Side chains at the interface of a prefoldin minibinder

The target was prefoldin subunit alpha from unclassified Euryarchaeota, possibly just one domain of it: MSASETDLRRAVTILDQYRAQLESLQRQQEVLSLSLEELMRAKETLSRYQKAGKEAEILVPVGANAFVFGKVADASRALIGIGSDVVLKEPIPKAVERLDGRIRNLQEAAGSLSQRVAELDARVSAQEEFVQGAYERLEDKRSGIPAGKPSG

The starting binder, a 68-residue miniprotein, was: SEEERERRRERMVEVAQEILRAAREIRREAREAGMSRLDTFLAQLQAILRILENNPDVTILNVGELAQ

Structure prediction before any mutation:
Amino acid sequence: MSASETDLRRAVTILDQYRAQLESLQRQQEVLSLSLEELMRAKETLSRYQKAGKEAEILVPVGANAFVFGKVADASRALIGIGSDVVLKEPIPKAVERLDGRIRNLQEAAGSLSQRVAELDARVSAQEEFVQGAYERLEDKRSGIPAGKPSG
Amino acid sequence: SEEERERRRERMVEVAQEILRAAREIRREAREAGMSRLDTFLAQLQAILRILENNPDVTILNVGELAQ
């Protein structure tokens, strides 16, 4: 195996490793994004429900751009699942405060992850250029270009 | 009164329509700009909340569901 072939194989192996890592981080980004959206929807819903007040007429989206009319029964408390089939009835301001904390923590994690993705994406791009160069050197050698004729 | 309730419900429908149009427009623009899923969601949510601020007598819950 020639030095040019060894260089190309090594470069491709490194590129594959970087791409696998990038894909893993991007999957984590998607999970965090979905979690953040869910928490933000819950917080916005609880806040508007409380602000609307008891007996207020409201619109509730139910998916597929569909809405139902409703009326607020209890504007001060909500039922919050806390795990293990347990539901806690608590004041909405407390539930919103807890949601804010969770949102802040996920936003920090998402920011850190976004930076890691950008750094790894740059490494992938640089390695792609390196692989292309190694490939071109191998193709020049295979095409029979005389060893004493450098391209300019 | 019954007239007031009917008028409020009509405004709710109009505001819901405005929200759906805004969310669709922002999704299209975000896709063309290559924006991330999260950035698109935040842009849509901000636009929806702005519409609701201009219509304080209308209450629509779970508006983040409309940011798709």

The site had a helical part, roughly target S33 to A52, and a strand part that included target E57 to G63, F67 and F69. The binder's first helix lay against the strands, its second followed the target helix, and a loop near its end paired backbone to backbone with target L59.

Every structure, and every gain, loss or tie described here, was a computational estimate rather than a measurement. Each candidate carried replacements in the binder and was compared with the incumbent, the best design up to that point.

We begin with A to G at position 16 and L to I at position 52. Predicted affinity was compromised. In the first helix, binder A16 had rested on target F67; in the second, L52 had rested on target R48. The candidate could not be placed reliably, so its contacts were unknown, although glycine generally offers less packing surface and destabilizes helices.

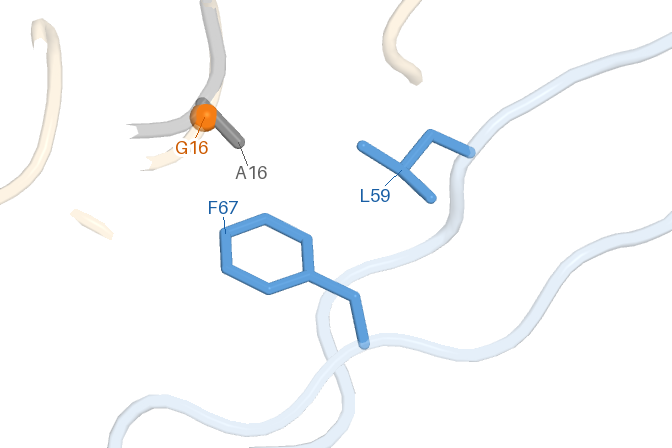
A to G at binder position 16 near target L59 and F67, with the old side chain in gray, the new in orange and target residues in blue. In every panel, a dashed line is a polar contact in that particular model; the discussion ignores those that don't recur across predictions.

Next came A to M at position 16 with L to F at position 42, which, it would seem from the model, left affinity lower. Both enlarged a side chain, one facing target F67 and the other target M40. Crowding was plausible, but no dependable structure emerged to show it.

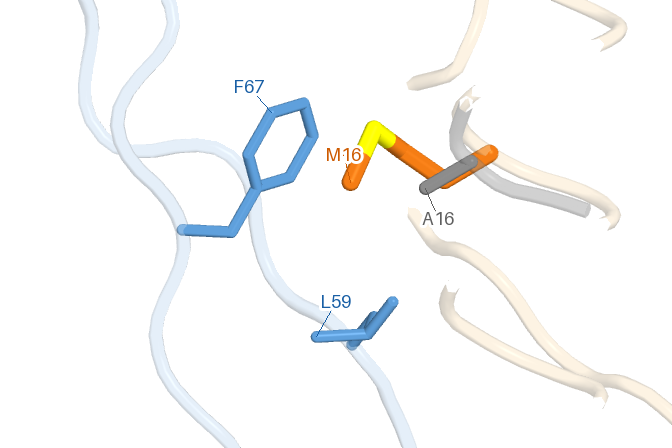
A to M at binder position 16, with target L59 and F67.

Modeling suggested that, upon L to V at position 49 and T to N at position 59, the binder gained affinity. In the second helix, valine only grazed target E44 and R48, where leucine had packed against E44. In the loop, asparagine kept threonine's packing on target A52 and I58 and its backbone pairing with target L59, and added a hydrogen bond to the backbone of target E57. That bond may have helped, though neither replacement could be credited alone. This candidate became the incumbent.

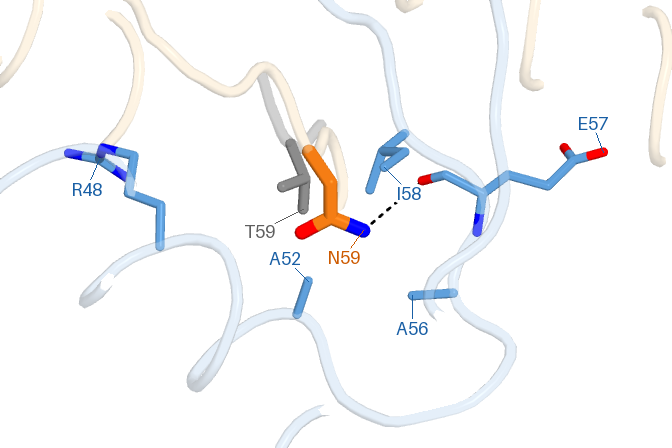
T to N at binder position 59, with target R48, A52, E57 and I58.

The predicted outcome of F to L at position 41 with N to W at position 59 was a large loss. Binder F41 had covered target E37 and M40 on the helix, while N59 had sat at the strand's edge. A smaller side chain at one and a bulky ring at the other left no trustworthy binding geometry to inspect.

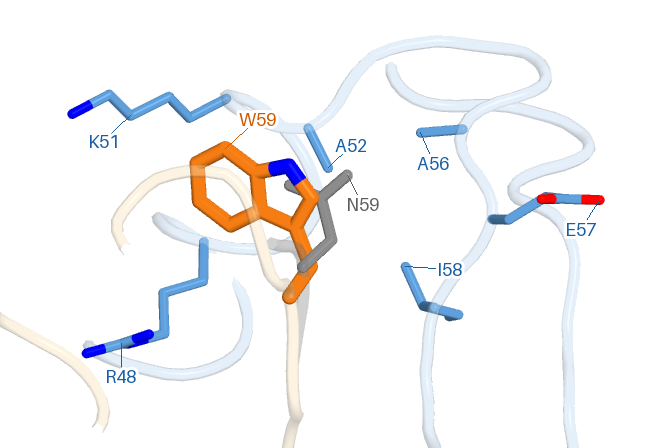
N to W at binder position 59, with target R48, K51, A52, E57 and I58.

The thing to know about L to F at position 42 with V to W at position 63 is that the pair greatly weakened the modeled interaction. Phenylalanine lost the leucine's steady contact with target M40, while tryptophan, in the loop, touched target E44 just as valine had. The extra bulk found no new partner.

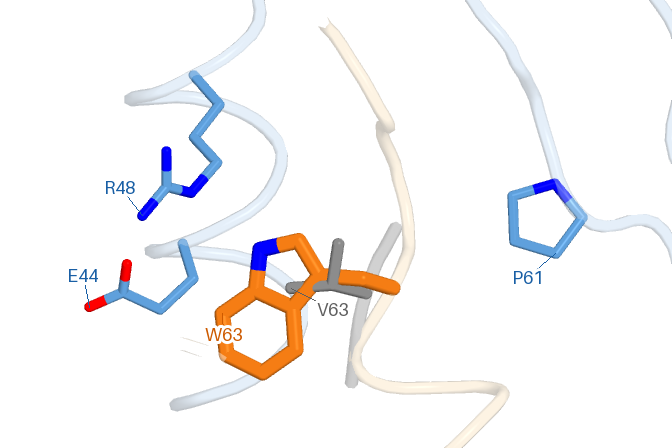
V to W at binder position 63, with target E44, R48 and P61.

For L to F at position 52 alone, predicted affinity was compromised. Both side chains packed against target R48, so the contacts did not explain the decline. An aromatic ring can stack on arginine, but that possibility brought no benefit here.

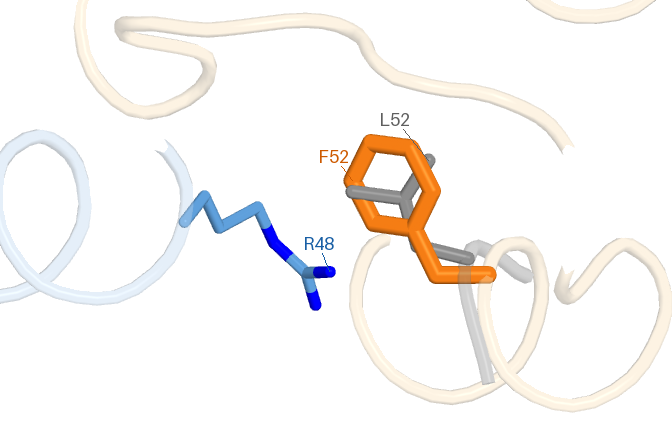
L to F at binder position 52, with target R48.

It would seem that L to V at position 61 left predicted affinity higher. Valine preserved this loop residue's contacts with target R48, Y49 and I58 and its backbone bond to target L59, and also reached target V60. Next door, binder I60 gained packing on target P61, and binder N62 a hydrogen bond to that proline's backbone, while binder V63 left target E44. Valine favors extended backbones, so it may have seated the loop better along the strand. This became the incumbent.

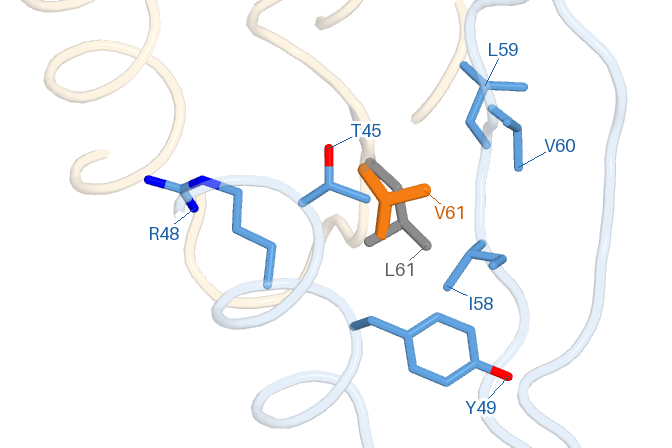
L to V at binder position 61, with target R48, Y49, I58, L59 and V60.

Modeling suggested that, upon L to Y at position 42 and N to D at position 62, the binder lost much of its affinity. Tyrosine still touched target M40. Aspartate kept the hydrogen bonds to target T45 and gained a salt bridge with target R41, but lost the bond to the target P61 backbone. Unlike asparagine, its side chain cannot donate a hydrogen bond, which may have mattered, though the tyrosine could also have contributed.

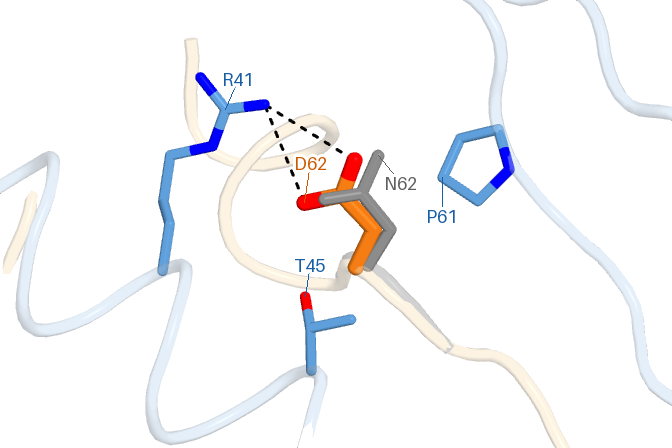
N to D at binder position 62, with target R41, T45 and P61.

The computed outcome of R to P at position 37 was essentially no change. This arginine in the second helix had packed on target L34 and formed a salt bridge with target E37, whereas proline only brushed E37. Those contacts were apparently dispensable, and the incumbent stayed.

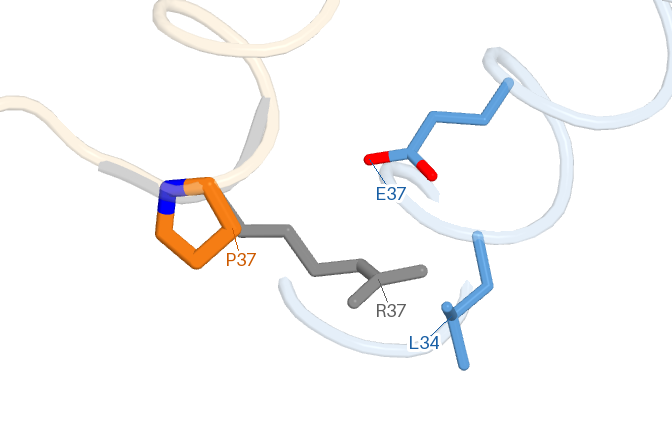
R to P at binder position 37, with target L34 and E37.

As for M to L at position 12 with N to M at position 59, the pair sharply weakened the predicted interaction. Binder M12 had spread from the first helix across target E57, I58, L59 and F69, with binder N59 also touching I58. Branched leucine may have fitted less well than flexible methionine, but the complex was too uncertain to separate the two replacements.

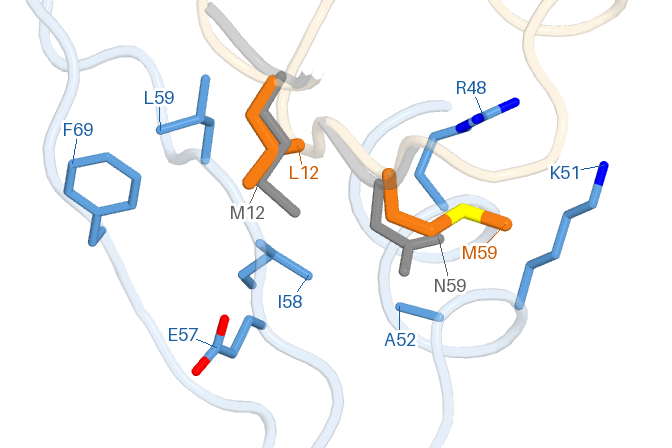
M to L at binder position 12 and N to M at position 59, with target A52, E57, I58, L59 and F69.

With R to Y at position 8 and N to W at position 59, predicted affinity was severely compromised. In the first helix, tyrosine traded a salt bridge with target E57 for a hydrogen bond to its backbone. Tryptophan kept the strand pairing and reached further, to target R48 and K51, but binder R9 and M12 lost their packing on target E57. A wider reach in one place did not make a better interface.

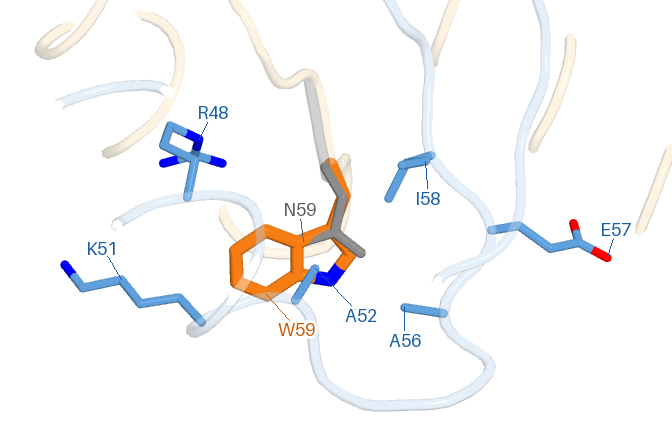
N to W at binder position 59, with target R48, K51, A52, E57 and I58.

N to L at position 62, it would seem, left modeled affinity far lower. Leucine packed on target E44 and T45 and kept the backbone bond to T45, but lost the side-chain hydrogen bond to T45 and the bond to the target P61 backbone. Since aspartate had also lost the latter, the likely lesson was that this spot wanted an amide, able both to donate and to accept.

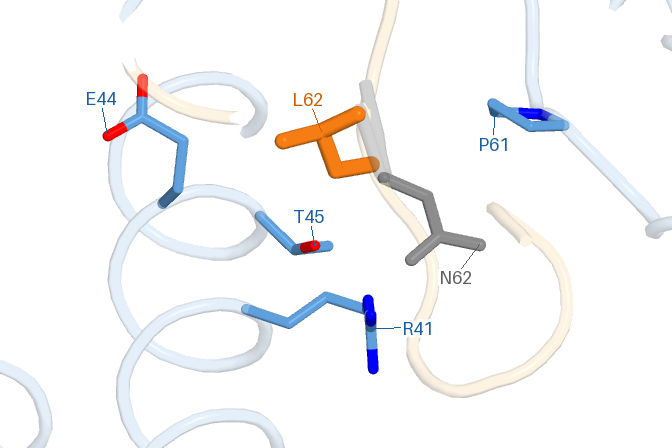
N to L at binder position 62, with target R41, E44, T45 and P61.

Modeling suggested that, upon A to W at position 16, the binder lost affinity heavily. Tryptophan touched target L59 as well as F67, but binder L20 came off F67, and binder R8 lost its salt bridge with target E57. The large ring probably displaced the first helix from a surface that alanine let it approach closely.

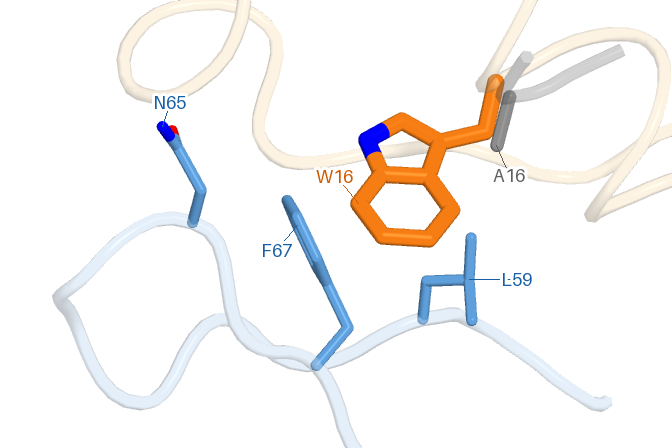
A to W at binder position 16, with target L59, N65 and F67.

The predicted outcome of L to V at position 20 with L to H at position 66 was a large loss. Valine still met target F67, and histidine, in the loop, still met target P61 and F67, although the binder R8 salt bridge was lost. Such similar contacts explained little; perhaps a shorter side chain and a more polar one covered this hydrophobic patch less well.

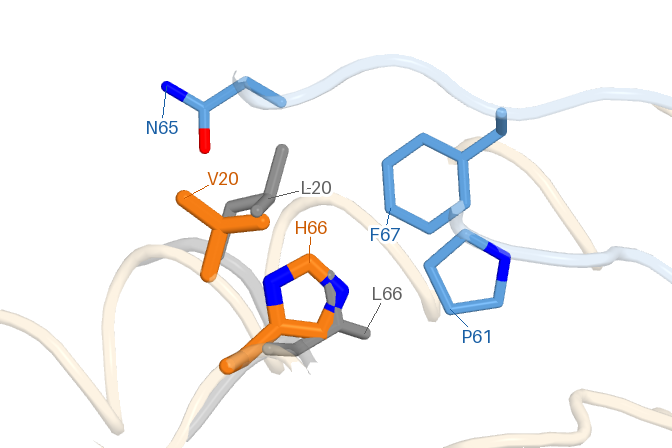
L to V at binder position 20 and L to H at position 66, with target P61, N65 and F67.

The point about I to W at position 60 with V to Q at position 61 is that the pair greatly weakened the computed interaction. Binder I60 had lain on target L59 and P61, and binder V61 against target R48, Y49, I58 and V60. No convincing arrangement was found, but bulk and polarity could each have disturbed this largely hydrophobic fit.

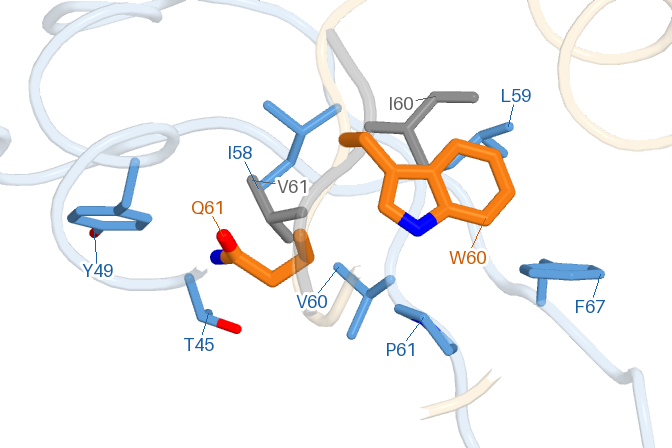
I to W at binder position 60 and V to Q at position 61, with target Y49, I58, L59, V60 and P61.

For R to P at position 37 with N to T at position 59, predicted affinity was badly compromised. Proline again hardly reached target E37. Threonine made the same contacts as the incumbent's asparagine, with target A52, I58 and L59, while binder R8 lost its salt bridge. Because proline alone had been neutral, suspicion fell on the return to threonine, though its own contacts offered no reason.

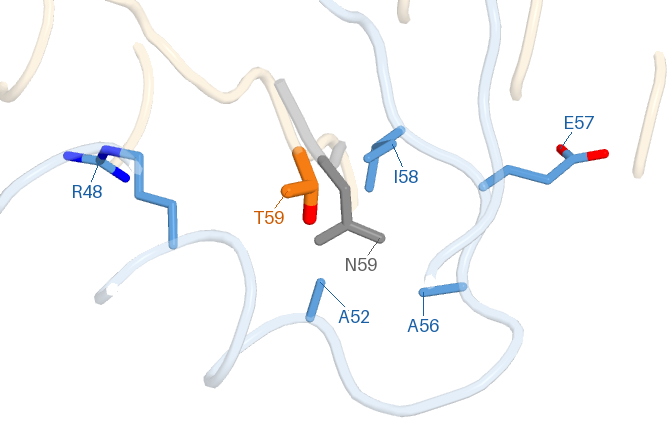
N to T at binder position 59, with target R48, A52, E57 and I58.

It would seem that I to N at position 60 left predicted affinity much lower. Isoleucine's packing on target L59 and P61 gave way to glancing contact with target R48 and L59. Binder N59 also lost its packing on target I58 and its backbone bond to L59, suggesting that the hydrophobic side chain had helped hold the strand pairing together.

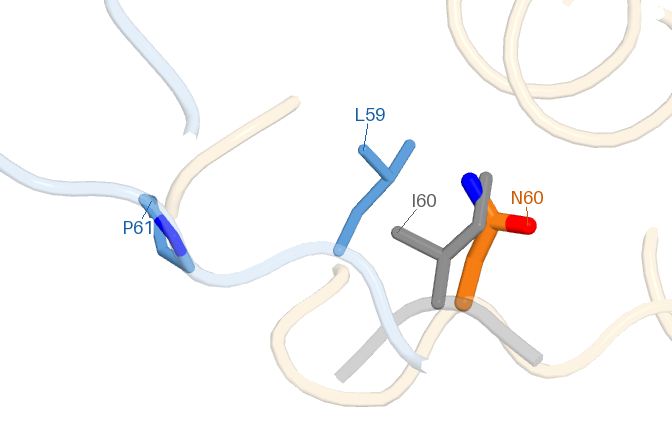
I to N at binder position 60, with target L59 and P61.

Modeling suggested that, upon L to I at position 38 and L to V at position 52, the binder lost affinity. Their contacts with target L36 and R48, respectively, persisted, and binder E53 even gained a salt bridge with R48. The contacts gave no explanation, though both new residues suit helices less well than leucine does.

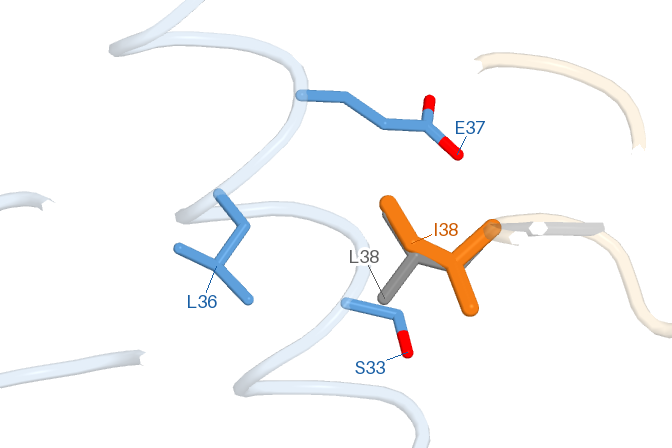
L to I at binder position 38, with target S33, L36 and E37.

The predicted outcome of A to V at position 23 with E to D at position 53 was an improvement. Position 23, in the first helix, had no steady target contact before or after. In the second helix, aspartate formed a salt bridge with target R48 that the incumbent's glutamate had not, while binder I60 lost contact with target P61. The shorter acid may have been better placed, but an indirect effect of valine could not be excluded. This became the incumbent.

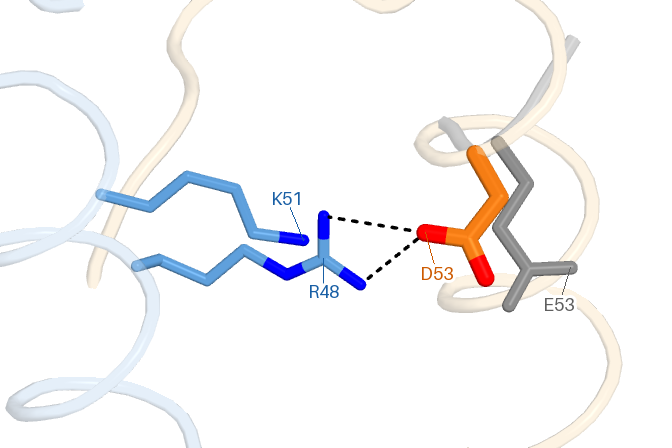
E to D at binder position 53, with target R48 and K51.

That candidate was the best overall, predicted to bind far better than the start, with a confidently modeled interface. It carried A to V at position 23, L to V at 49, E to D at 53, T to N at 59 and L to V at 61: SEEERERRRERMVEVAQEILRAVREIRREAREAGMSRLDTFLAQLQAIVRILDNNPDVNIVNVGELAQ

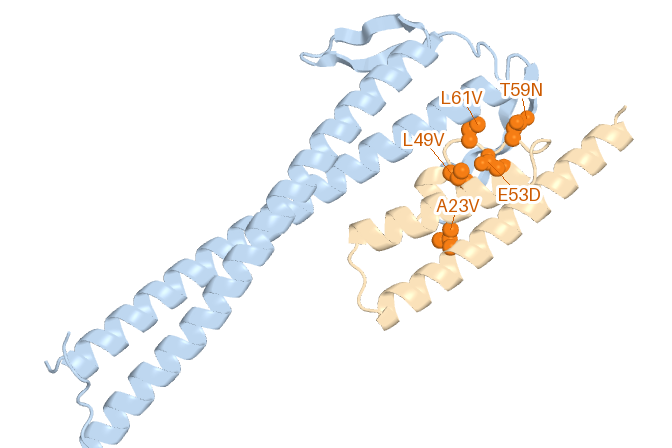
The whole final complex, with the target in pale blue, the binder in pale orange and side chains that differ from the start as orange spheres.

What the predictions favored, above all, was a binder loop paired with the target strand at L59. Its preferred side chains were asparagine at 59, hydrophobic isoleucine at 60, compact valine at 61 against target Y49, I58 and V60, and asparagine at 62 for hydrogen bonds to target T45 and P61.

Around that loop, they favored a small alanine at binder position 16, facing target F67, and leucine at 52 against target R48. With less certainty, since these changed only in pairs, they favored binder M12 across the strands, L20 and L66 on target F67, L38, F41 and L42 along the target helix, and D53 beside target R48. Binder R37 appeared expendable.

The predictions argued against bulky rings at binder positions 16, 52 and probably 42 and 59, against a polar asparagine at 60, and against giving up the amide at 62. An added contact or salt bridge was no guarantee of better predicted binding when contacts nearby were lost.